# Mutating a minibinder against a bacterial dimethyladenosine transferase

Target sequence: MSHHQVSRSIVIEAPAEQIFDVLASPRRHPLFDGSGSVRGVVAGPERLSLGATFGMEMRMGLPYRMTNRVVEFEDGRLITWRHMGAHRWRWELEPRSDGTTLVTETFDYSYSGTLLYQLVGAPARNARAIEQTLPRLKRLVEEGTADPEG

Starting binder: REEIKRALLEFLEQIVEDRDSIDEEEAVERLDEFLIELGIDNEEDRAPFLFEFKEMGPKAFLEYLKEAFKEQ

Predicted complex (target, then binder):
């Protein structure tokens, strides 16, 4: 079994650097979020870096805020953020020889609070969210690439 | 498992009902004690839920859990 992780992958027809710039821009996260819960950015830098914090306005029933901190960062390849010692969201980019990129999003709840995340059904809910997020990210990036200005 | 979900929702409903007469620190302490009573003895295991509760507020946290449990 996936030791308290849920992952999905998609191939995006774009260079890894272009995709990573979207992932590293919190203000663009609502444009590709598949959970339906991400409403906008309330705080944080225009571009993420290691140790950066950013706040998201969320909704599930009622609105609420969520604070994240970047804990892994390799420009163009890897970015992971977490909620204060809880679960982590990991993005991994693997460039391919044909110029496309394999993109993997992981919800990792193996660190602490595993029982409580299981109790609230987060693994199944987030698996569905990832399955919606990846195609939206692909469309966002590829449509932006297909009509470049300048 | 259903009993735990019900107990958690009932606990949070009481916190929401009392929120105007207790401050944030007291509400967090009550949730922490409740999680210990559920058998979660490790502070690091409880901290993520306490943080989420504190950031969301009691009312939003309760509604979040209601939605999460409804989808199961």
């Amino acid at each position: 079994m996936s030791h308290h992780q849920v992952s999905r992958s998609i191939v995006i027809e774009a260079p890894a650097e272009q995709i990573f710039d979207v992932l590293a821009s919190p203000r663009r996260h609502p444009l590709f979020d598949g959970s339906g819960s991400v409403r906008g950015v309330v705080a944080g830098p225009e571009r993420l870096s290691l140790g950066a914090t950013f706040g998201m306005e969320m909704r599930m029933g009622l609105p609420y805020r969520m604070t994240n901190r970047v804990v892994e960062f390799e420009d163009g390849r890897l970015i992971t953020w977490r909620h204060m010692g809880a679960h982590r969201w990991r993005w991994e980019l693997e460039p391919r020889s044909d110029g496309t990129t394999l993109v993997t999003e992981t919800f990792d709840y193996s660190y602490s609070g595993t029982l409580l995340y299981q109790l609230v059904g987060a693994p199944a809910r987030n698996a569905r969210a990832i399955e919606q997020t990846l195609p939206r990210l692909k469309r966002l990036v590829e449509e932006g690439t297909a009509d470049p200005e300048g | 498992r259903e009993e735990i979900k019900r107990a958690l929702l009932e606990f949070l409903e009481q916190i929401v009902e009392d929120r105007d007469s207790i401050d944030e620190e007291e509400a967090v302490e009550r949730l922490d004690e409740f999680l210990i009573e559920l058998g979660i003895d490790n502070e690091e295991d409880r901290a993520p839920f306490l943080f989420e509760f504190k950031e969301m507020g009691p009312k939003a946290f309760l509604e979040y859990l209601k939605e999460a449990f409804k989808e199961q």

The structures and binding effects described here were all computed, and none was measured in an experiment.

## Ala60→Tyr and Phe69→Leu

We begin in the binder's fourth helix, where Ala60→Tyr and Phe69→Leu together lowered predicted affinity. Ala60 had grazed the target's Leu62, Pro63 and Tyr64, while Phe69 had rested on its Val120. The design had no reliable pose, so we cannot tell crowding by tyrosine from lost packing by leucine. The starting binder remained our template, the best design so far.

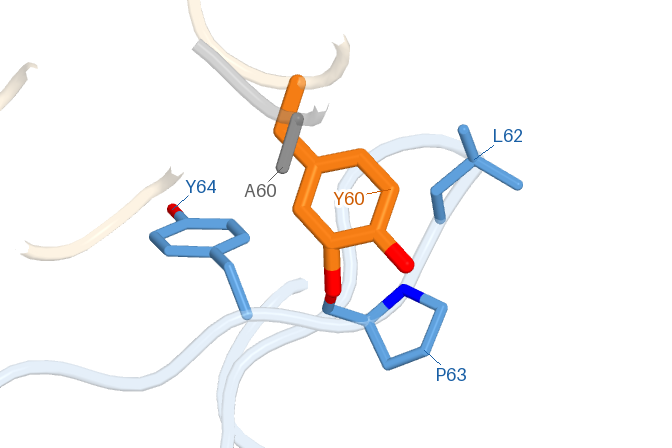
Ala60→Tyr beside Leu62, Pro63 and Tyr64, with the old side chain gray, the new one orange and target residues blue. These views use one predicted model apiece and draw its polar contacts as dashes; the description keeps to bonds found in a majority of the models.

## Tyr64→Val, Phe69→Thr and Glu71→Tyr

Predicted affinity also fell with Tyr64→Val, Phe69→Thr and Glu71→Tyr. The binder's Tyr64 had packed on the target's Met60 and hydrogen-bonded to Arg125, and Glu71 had formed a salt bridge with Arg128. Removing two rings and a charge left no convincing complex, and the template stayed.

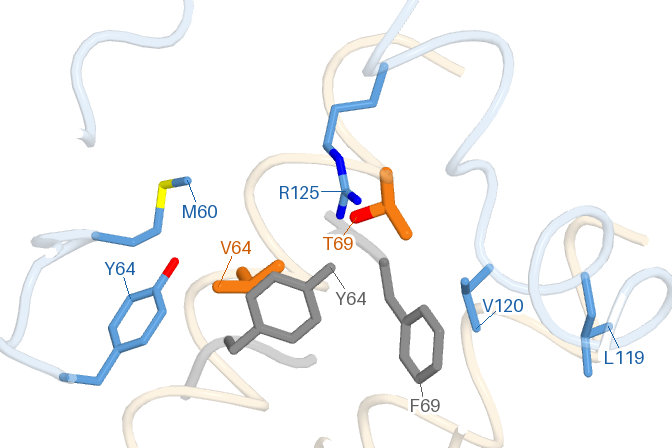
Tyr64→Val and Phe69→Thr near the target's Met60, Val120 and Arg125.

## Pro48→Val

With Pro48→Val, in the third helix, predicted affinity rose. Valine kept proline's contacts with the target's Ala86 and Ser112 and exchanged Gly85 for Gly113. The binder's Phe51 and Glu52 reached the target's His83, although Ile4, Ile40 and Phe49 lost hydrophobic contacts. Valine supplies the backbone NH that proline lacks, so the helix may have settled differently. This became the template.

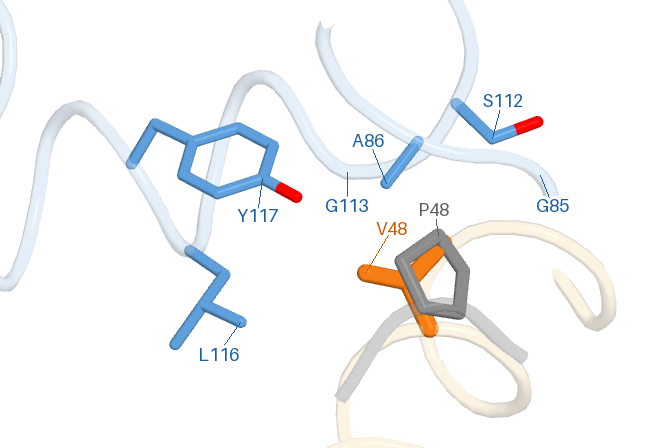
Pro48→Val near the target's Gly85, Ala86, Ser112 and Gly113.

## Ala60→Ser, Ala68→Leu and Glu71→Leu

Combining Ala60→Ser, Ala68→Leu and Glu71→Leu sent predicted affinity sharply down. Positions 60 and 71 only brushed the target in this template, whereas Ala68 sat against its Val120. Leucine may not fit there, but with three mutations and an uncertain pose, that is a guess. None was kept.

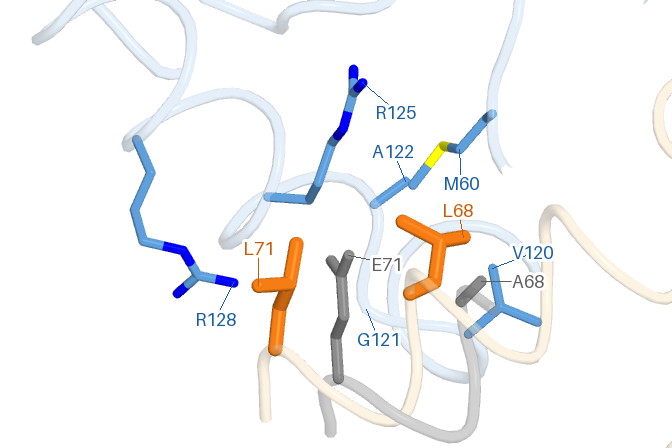
Ala68→Leu and Glu71→Leu near the target's Met60, Val120, Arg125 and Arg128.

## Glu55→Leu and Gln72→Glu

A large fall in predicted affinity followed Glu55→Leu and Gln72→Glu. Glu55 had hydrogen-bonded to the backbone and side chain of the target's Thr67, which a leucine side chain cannot do. The terminal Gln72 had bonded to the backbone of the target's Leu119 and Val120, and glutamate lacks its side-chain donor. Either loss could explain why no dependable pose emerged, and both mutations were dropped.

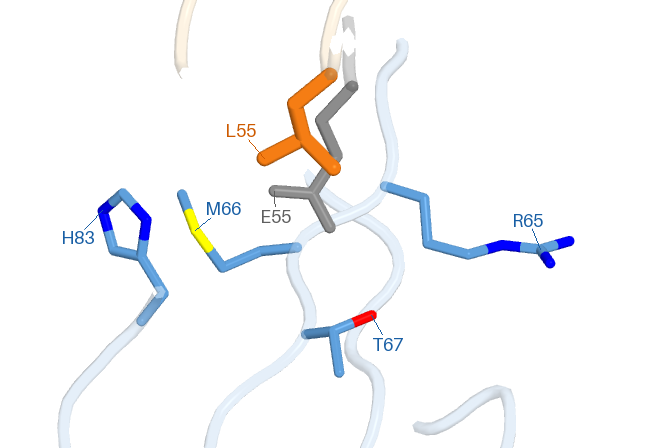
Glu55→Leu beside the target's Met66, Thr67 and His83.

## Gln72→Trp

On its own, Gln72→Trp lowered predicted affinity. The binder could no longer be placed with confidence. Glutamine's slim amide probably suits the exposed target backbone at Leu119 and Val120 better than a bulky ring does, and glutamine stayed.

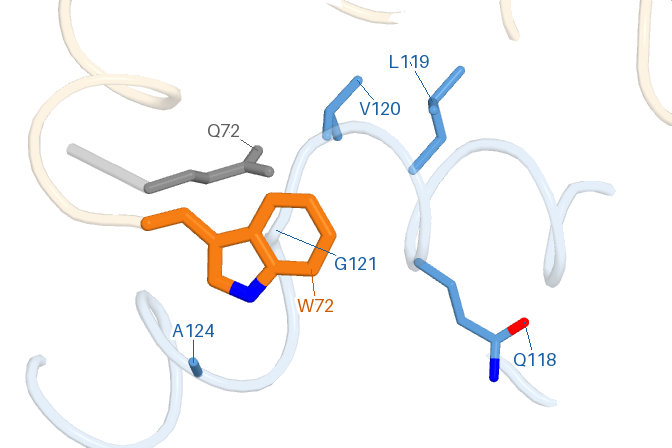
Gln72→Trp near the target's Leu119, Val120 and Gly121.

## Glu44→Lys, Asp45→Ser and Lys59→Trp

Next came Glu44→Lys, Asp45→Ser and Lys59→Trp, and predicted affinity rose. Early in the third helix, Lys44 packed on the target's Ser112 where glutamate had hydrogen-bonded, and Ser45 gave up a bond to the Gly113 backbone. In the fourth, Trp59 took over lysine's contact with the target's Leu62. The binder's Phe49 also gained Leu115, while Glu52 and Phe61 gained Leu116. Better hydrophobic packing may have outweighed the lost bonds, though no single mutation can take the credit. All three entered the template.

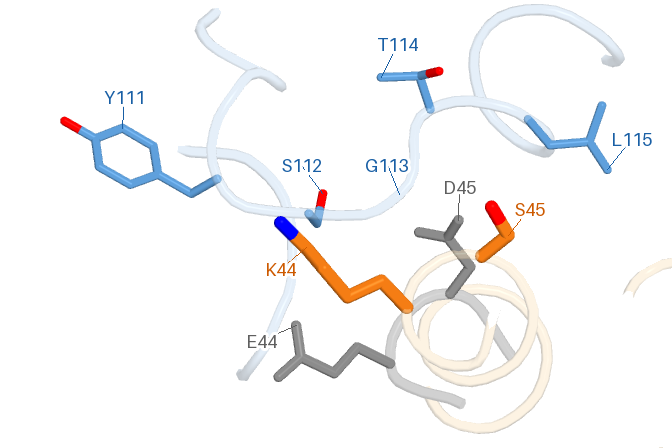
Asp45→Ser and Glu44→Lys beside the target's Ser112, Gly113, Thr114 and Leu115.

## Glu67→Lys

Reversing a fourth-helix charge with Glu67→Lys made predicted affinity fall steeply. Glutamate had lain against the target's Met60 and Gly61 without a salt bridge, so its contacts do not explain why the pose became unreliable. The template was unchanged.

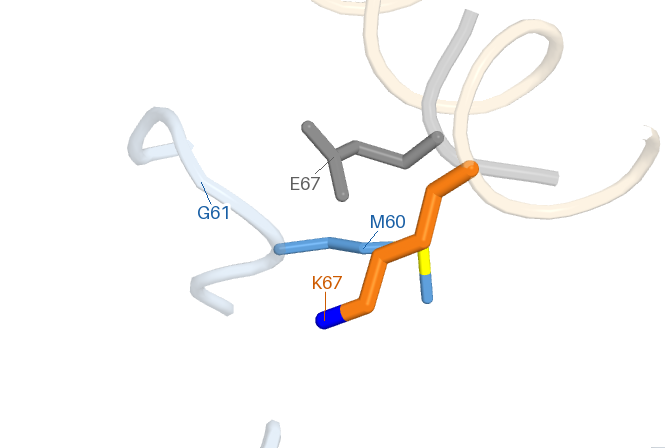
Glu67→Lys next to the target's Met60 and Gly61.

## Phe69→Val

Phe69→Val alone produced a large drop in predicted affinity. The ring had covered the target's Leu119 and Val120, and without it no credible pose was found. Valine is hydrophobic too, but probably too short to span that pair. Phenylalanine stayed.

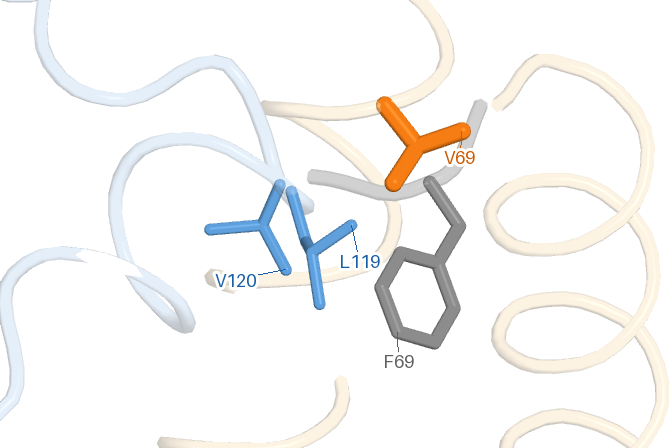
Phe69→Val facing the target's Leu119 and Val120.

## Ser45→Asp and Glu52→Phe

Predicted affinity climbed steeply with Ser45→Asp and Glu52→Phe, both in the third helix. Where serine had only skimmed the target, the restored aspartate hydrogen-bonded to the backbone of Thr114 and Leu115. These begin a target helix, where free NH groups suit a carboxylate. Phe52 gave up glutamate's bond to His83 but packed on the target's Met66, Leu116 and Tyr117, a natural setting for an aromatic ring. Both may have contributed, and this became the template.

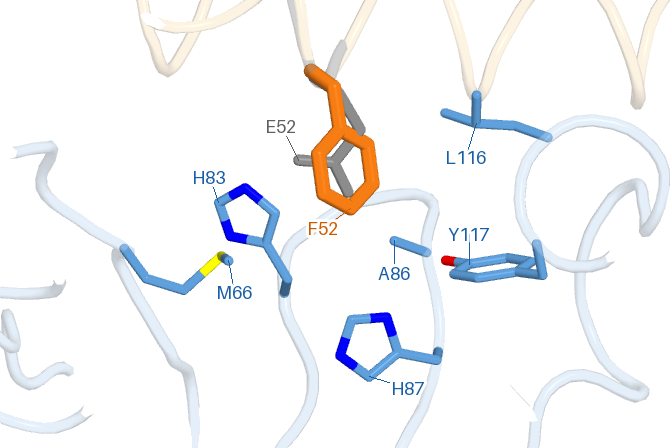
Glu52→Phe among the target's Met66, His83, Leu116 and Tyr117.

## Arg1→His

At the binder's N-terminus, Arg1→His left predicted affinity essentially unchanged. Histidine packed on the target's Leu119, which arginine had only grazed. That peripheral contact apparently added little, and it was not adopted.

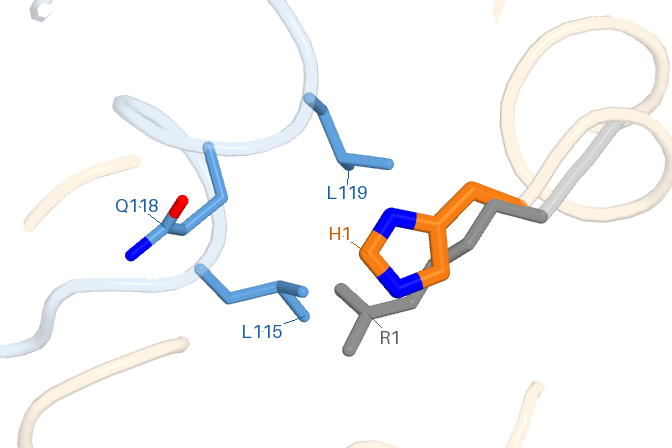
Arg1→His near the target's Leu115, Gln118 and Leu119.

## Phe49→Trp, Glu63→Phe and Glu71→Leu

Together, Phe49→Trp, Glu63→Phe and Glu71→Leu cut predicted affinity heavily. Trp49 kept the target's Leu116 and Leu119 but lost Leu115, and the binder's Asp45 shifted its bonding from Thr114 and Leu115 to Gly113. Phe63 added a contact with the target's Gly61, while Leu71 made no lasting contact. The larger ring at 49 may have displaced the aspartate. We kept the template.

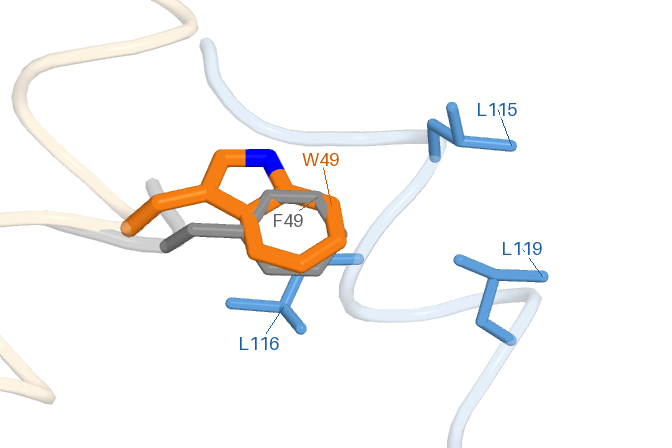
Phe49→Trp against the target's Leu115, Leu116 and Leu119.

## Phe49→Tyr and Glu67→Met

For Phe49→Tyr with Glu67→Met, predicted affinity fell. Of the three target leucines, Tyr49 held only Leu116, and Met67 just brushed the target's Met60. The binder's Asp45 again slipped to Gly113, hinting that position 49 has little room beyond phenylalanine. Neither mutation was retained.

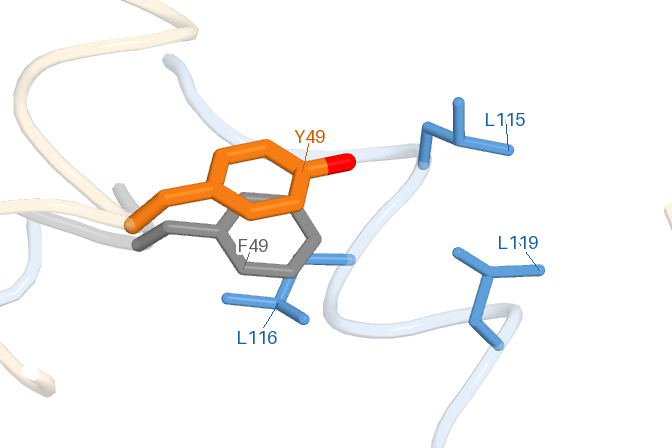
Phe49→Tyr beside the target's Leu115, Leu116 and Leu119.

## Phe51→Leu, Ala68→Leu and Phe69→Tyr

Predicted affinity plunged with Phe51→Leu, Ala68→Leu and Phe69→Tyr. Phe51 had covered the target's His83, Met84 and Ala86, and the other two had shared its Val120. Lost ring packing, crowding or a misplaced hydroxyl could each matter, but there was no trustworthy pose to decide among them. The template stood.

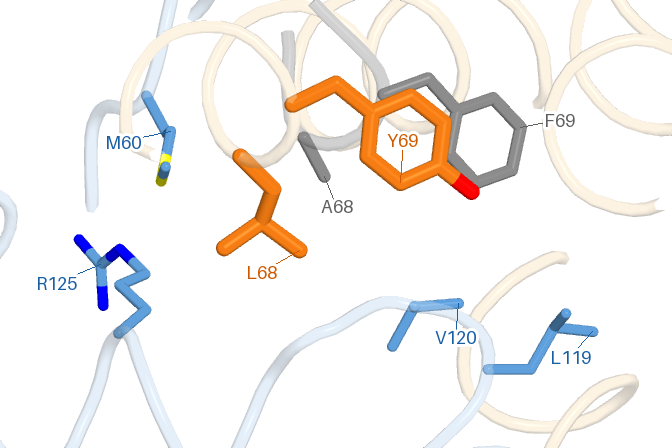
Ala68→Leu and Phe69→Tyr near the target's Leu119 and Val120.

## Arg1→Trp and Phe52→Met

The pair Arg1→Trp and Phe52→Met lowered predicted affinity greatly. Trp1 packed on the target's Leu115 and Leu119, but Met52 lost Met66 and Tyr117 and scarcely reached Leu116. The binder's Val48 also lost Leu116 and Tyr117. This suggests that the ring at 52 holds the surrounding packing together, though it was not changed alone. Both mutations were discarded.

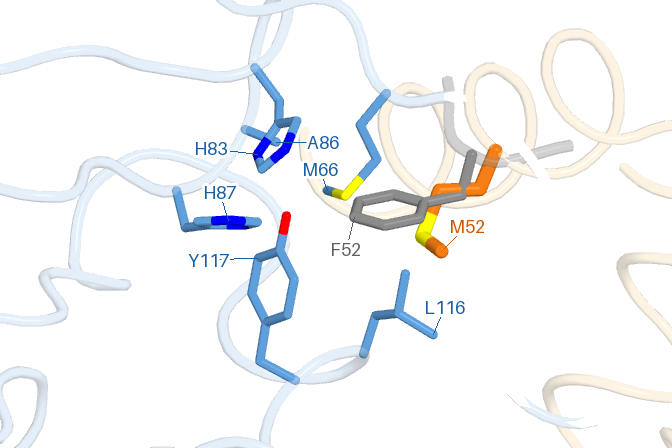
Phe52→Met near the target's Met66, Leu116 and Tyr117.

## Asp45→Ile, Val48→Tyr and Phe51→Leu

Changing the third helix with Asp45→Ile, Val48→Tyr and Phe51→Leu brought a steep fall in predicted affinity. Ile45 still touched the target's Leu115 but could not make aspartate's hydrogen bonds. Tyr48 lay on Ala86 and Ser112, away from valine's place against Leu116 and Tyr117, and Leu51 kept only Met84. The damage may have been shared, and the template stayed.

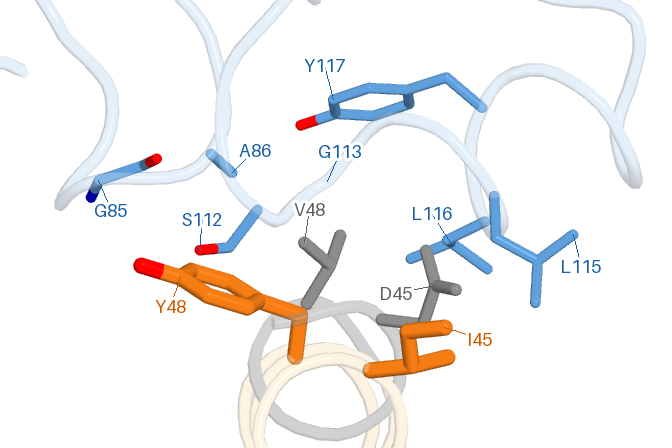
Val48→Tyr and Asp45→Ile near the target's Ala86, Ser112, Leu115 and Leu116.

## Glu71→Asp

Predicted affinity held about level with Glu71→Asp. Glutamate had been only loosely in touch with the target's Met60 and Arg125, so the shorter acid, with no persistent contact, seems to have had little to lose. Glutamate was retained.

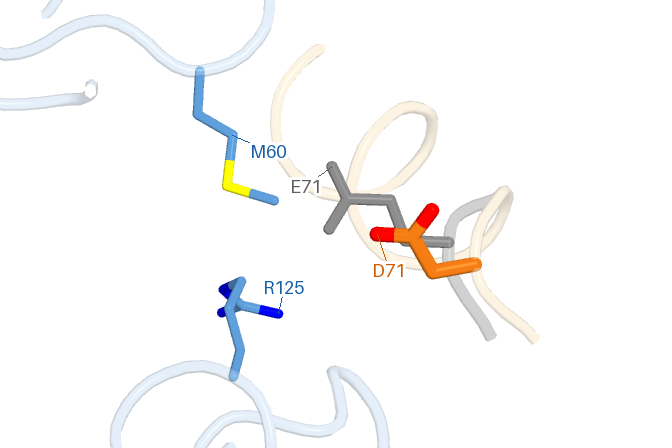
Glu71→Asp near the target's Met60 and Arg125.

## Lys44→Gln and Ala68→Trp

With Lys44→Gln and Ala68→Trp, predicted affinity dropped sharply. Lys44 had rested on the target's Ser112 and Ala68 on its Val120, and the new design had no well-defined pose. As with leucine, crowding at 68 is plausible, although that position was never mutated alone. Neither change was kept.

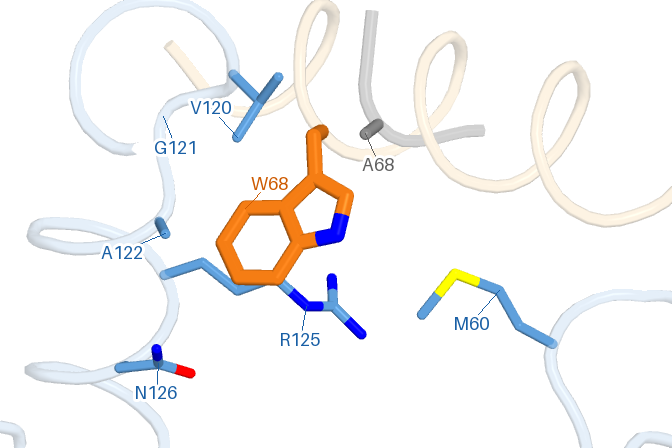
Ala68→Trp near the target's Met60, Val120 and Arg125.

## The best design and what this target wants

The best design was the template formed by Ser45→Asp and Glu52→Phe. It differed from the start by Glu44→Lys, Pro48→Val, Glu52→Phe and Lys59→Trp, with a confidently modelled interface and much higher predicted affinity.

Final binder: REEIKRALLEFLEQIVEDRDSIDEEEAVERLDEFLIELGIDNEKDRAVFLFFFKEMGPWAFLEYLKEAFKEQ

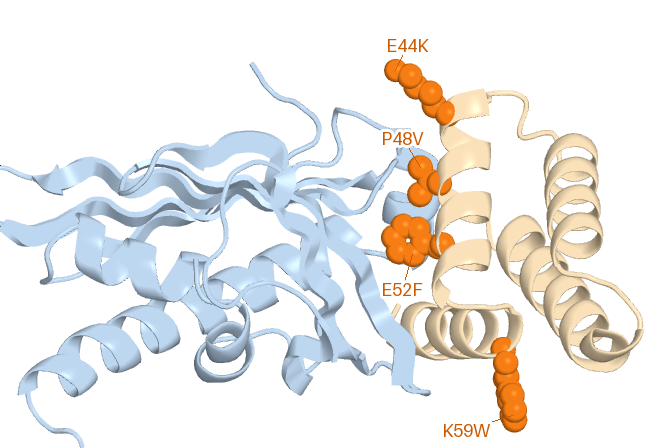
The final complex, with the target pale blue, the binder pale orange and side chains that differ from the start as orange spheres.

The predictions favor closely fitted hydrophobic groups along the target's helix from Leu115 to Val120: a compact valine at binder position 48, phenylalanines at 49, 52 and 69, and probably a small residue at 68. Beside these, the binder's Phe51 covered His83, Met84 and Ala86, its Trp59 met Leu62, and its Tyr64 engaged Met60 and Arg125.

Around that core, the predictions favor polar side chains with specific partners: Asp45 for the backbone of the target's Thr114 and Leu115, Glu55 for Thr67, and Gln72 for the Val120 backbone. They also favor keeping Glu67, while positions 1 and 71 tolerated modest changes.

They argue against a short side chain at 69, a positive charge at 67 and a bulky ring at 72. Less certainly, because other mutations came along, they disfavor enlarging 48, 49 or 68, removing the rings at 51 or 52, and trading the hydrogen bonds at 45 or 55 for hydrophobic side chains.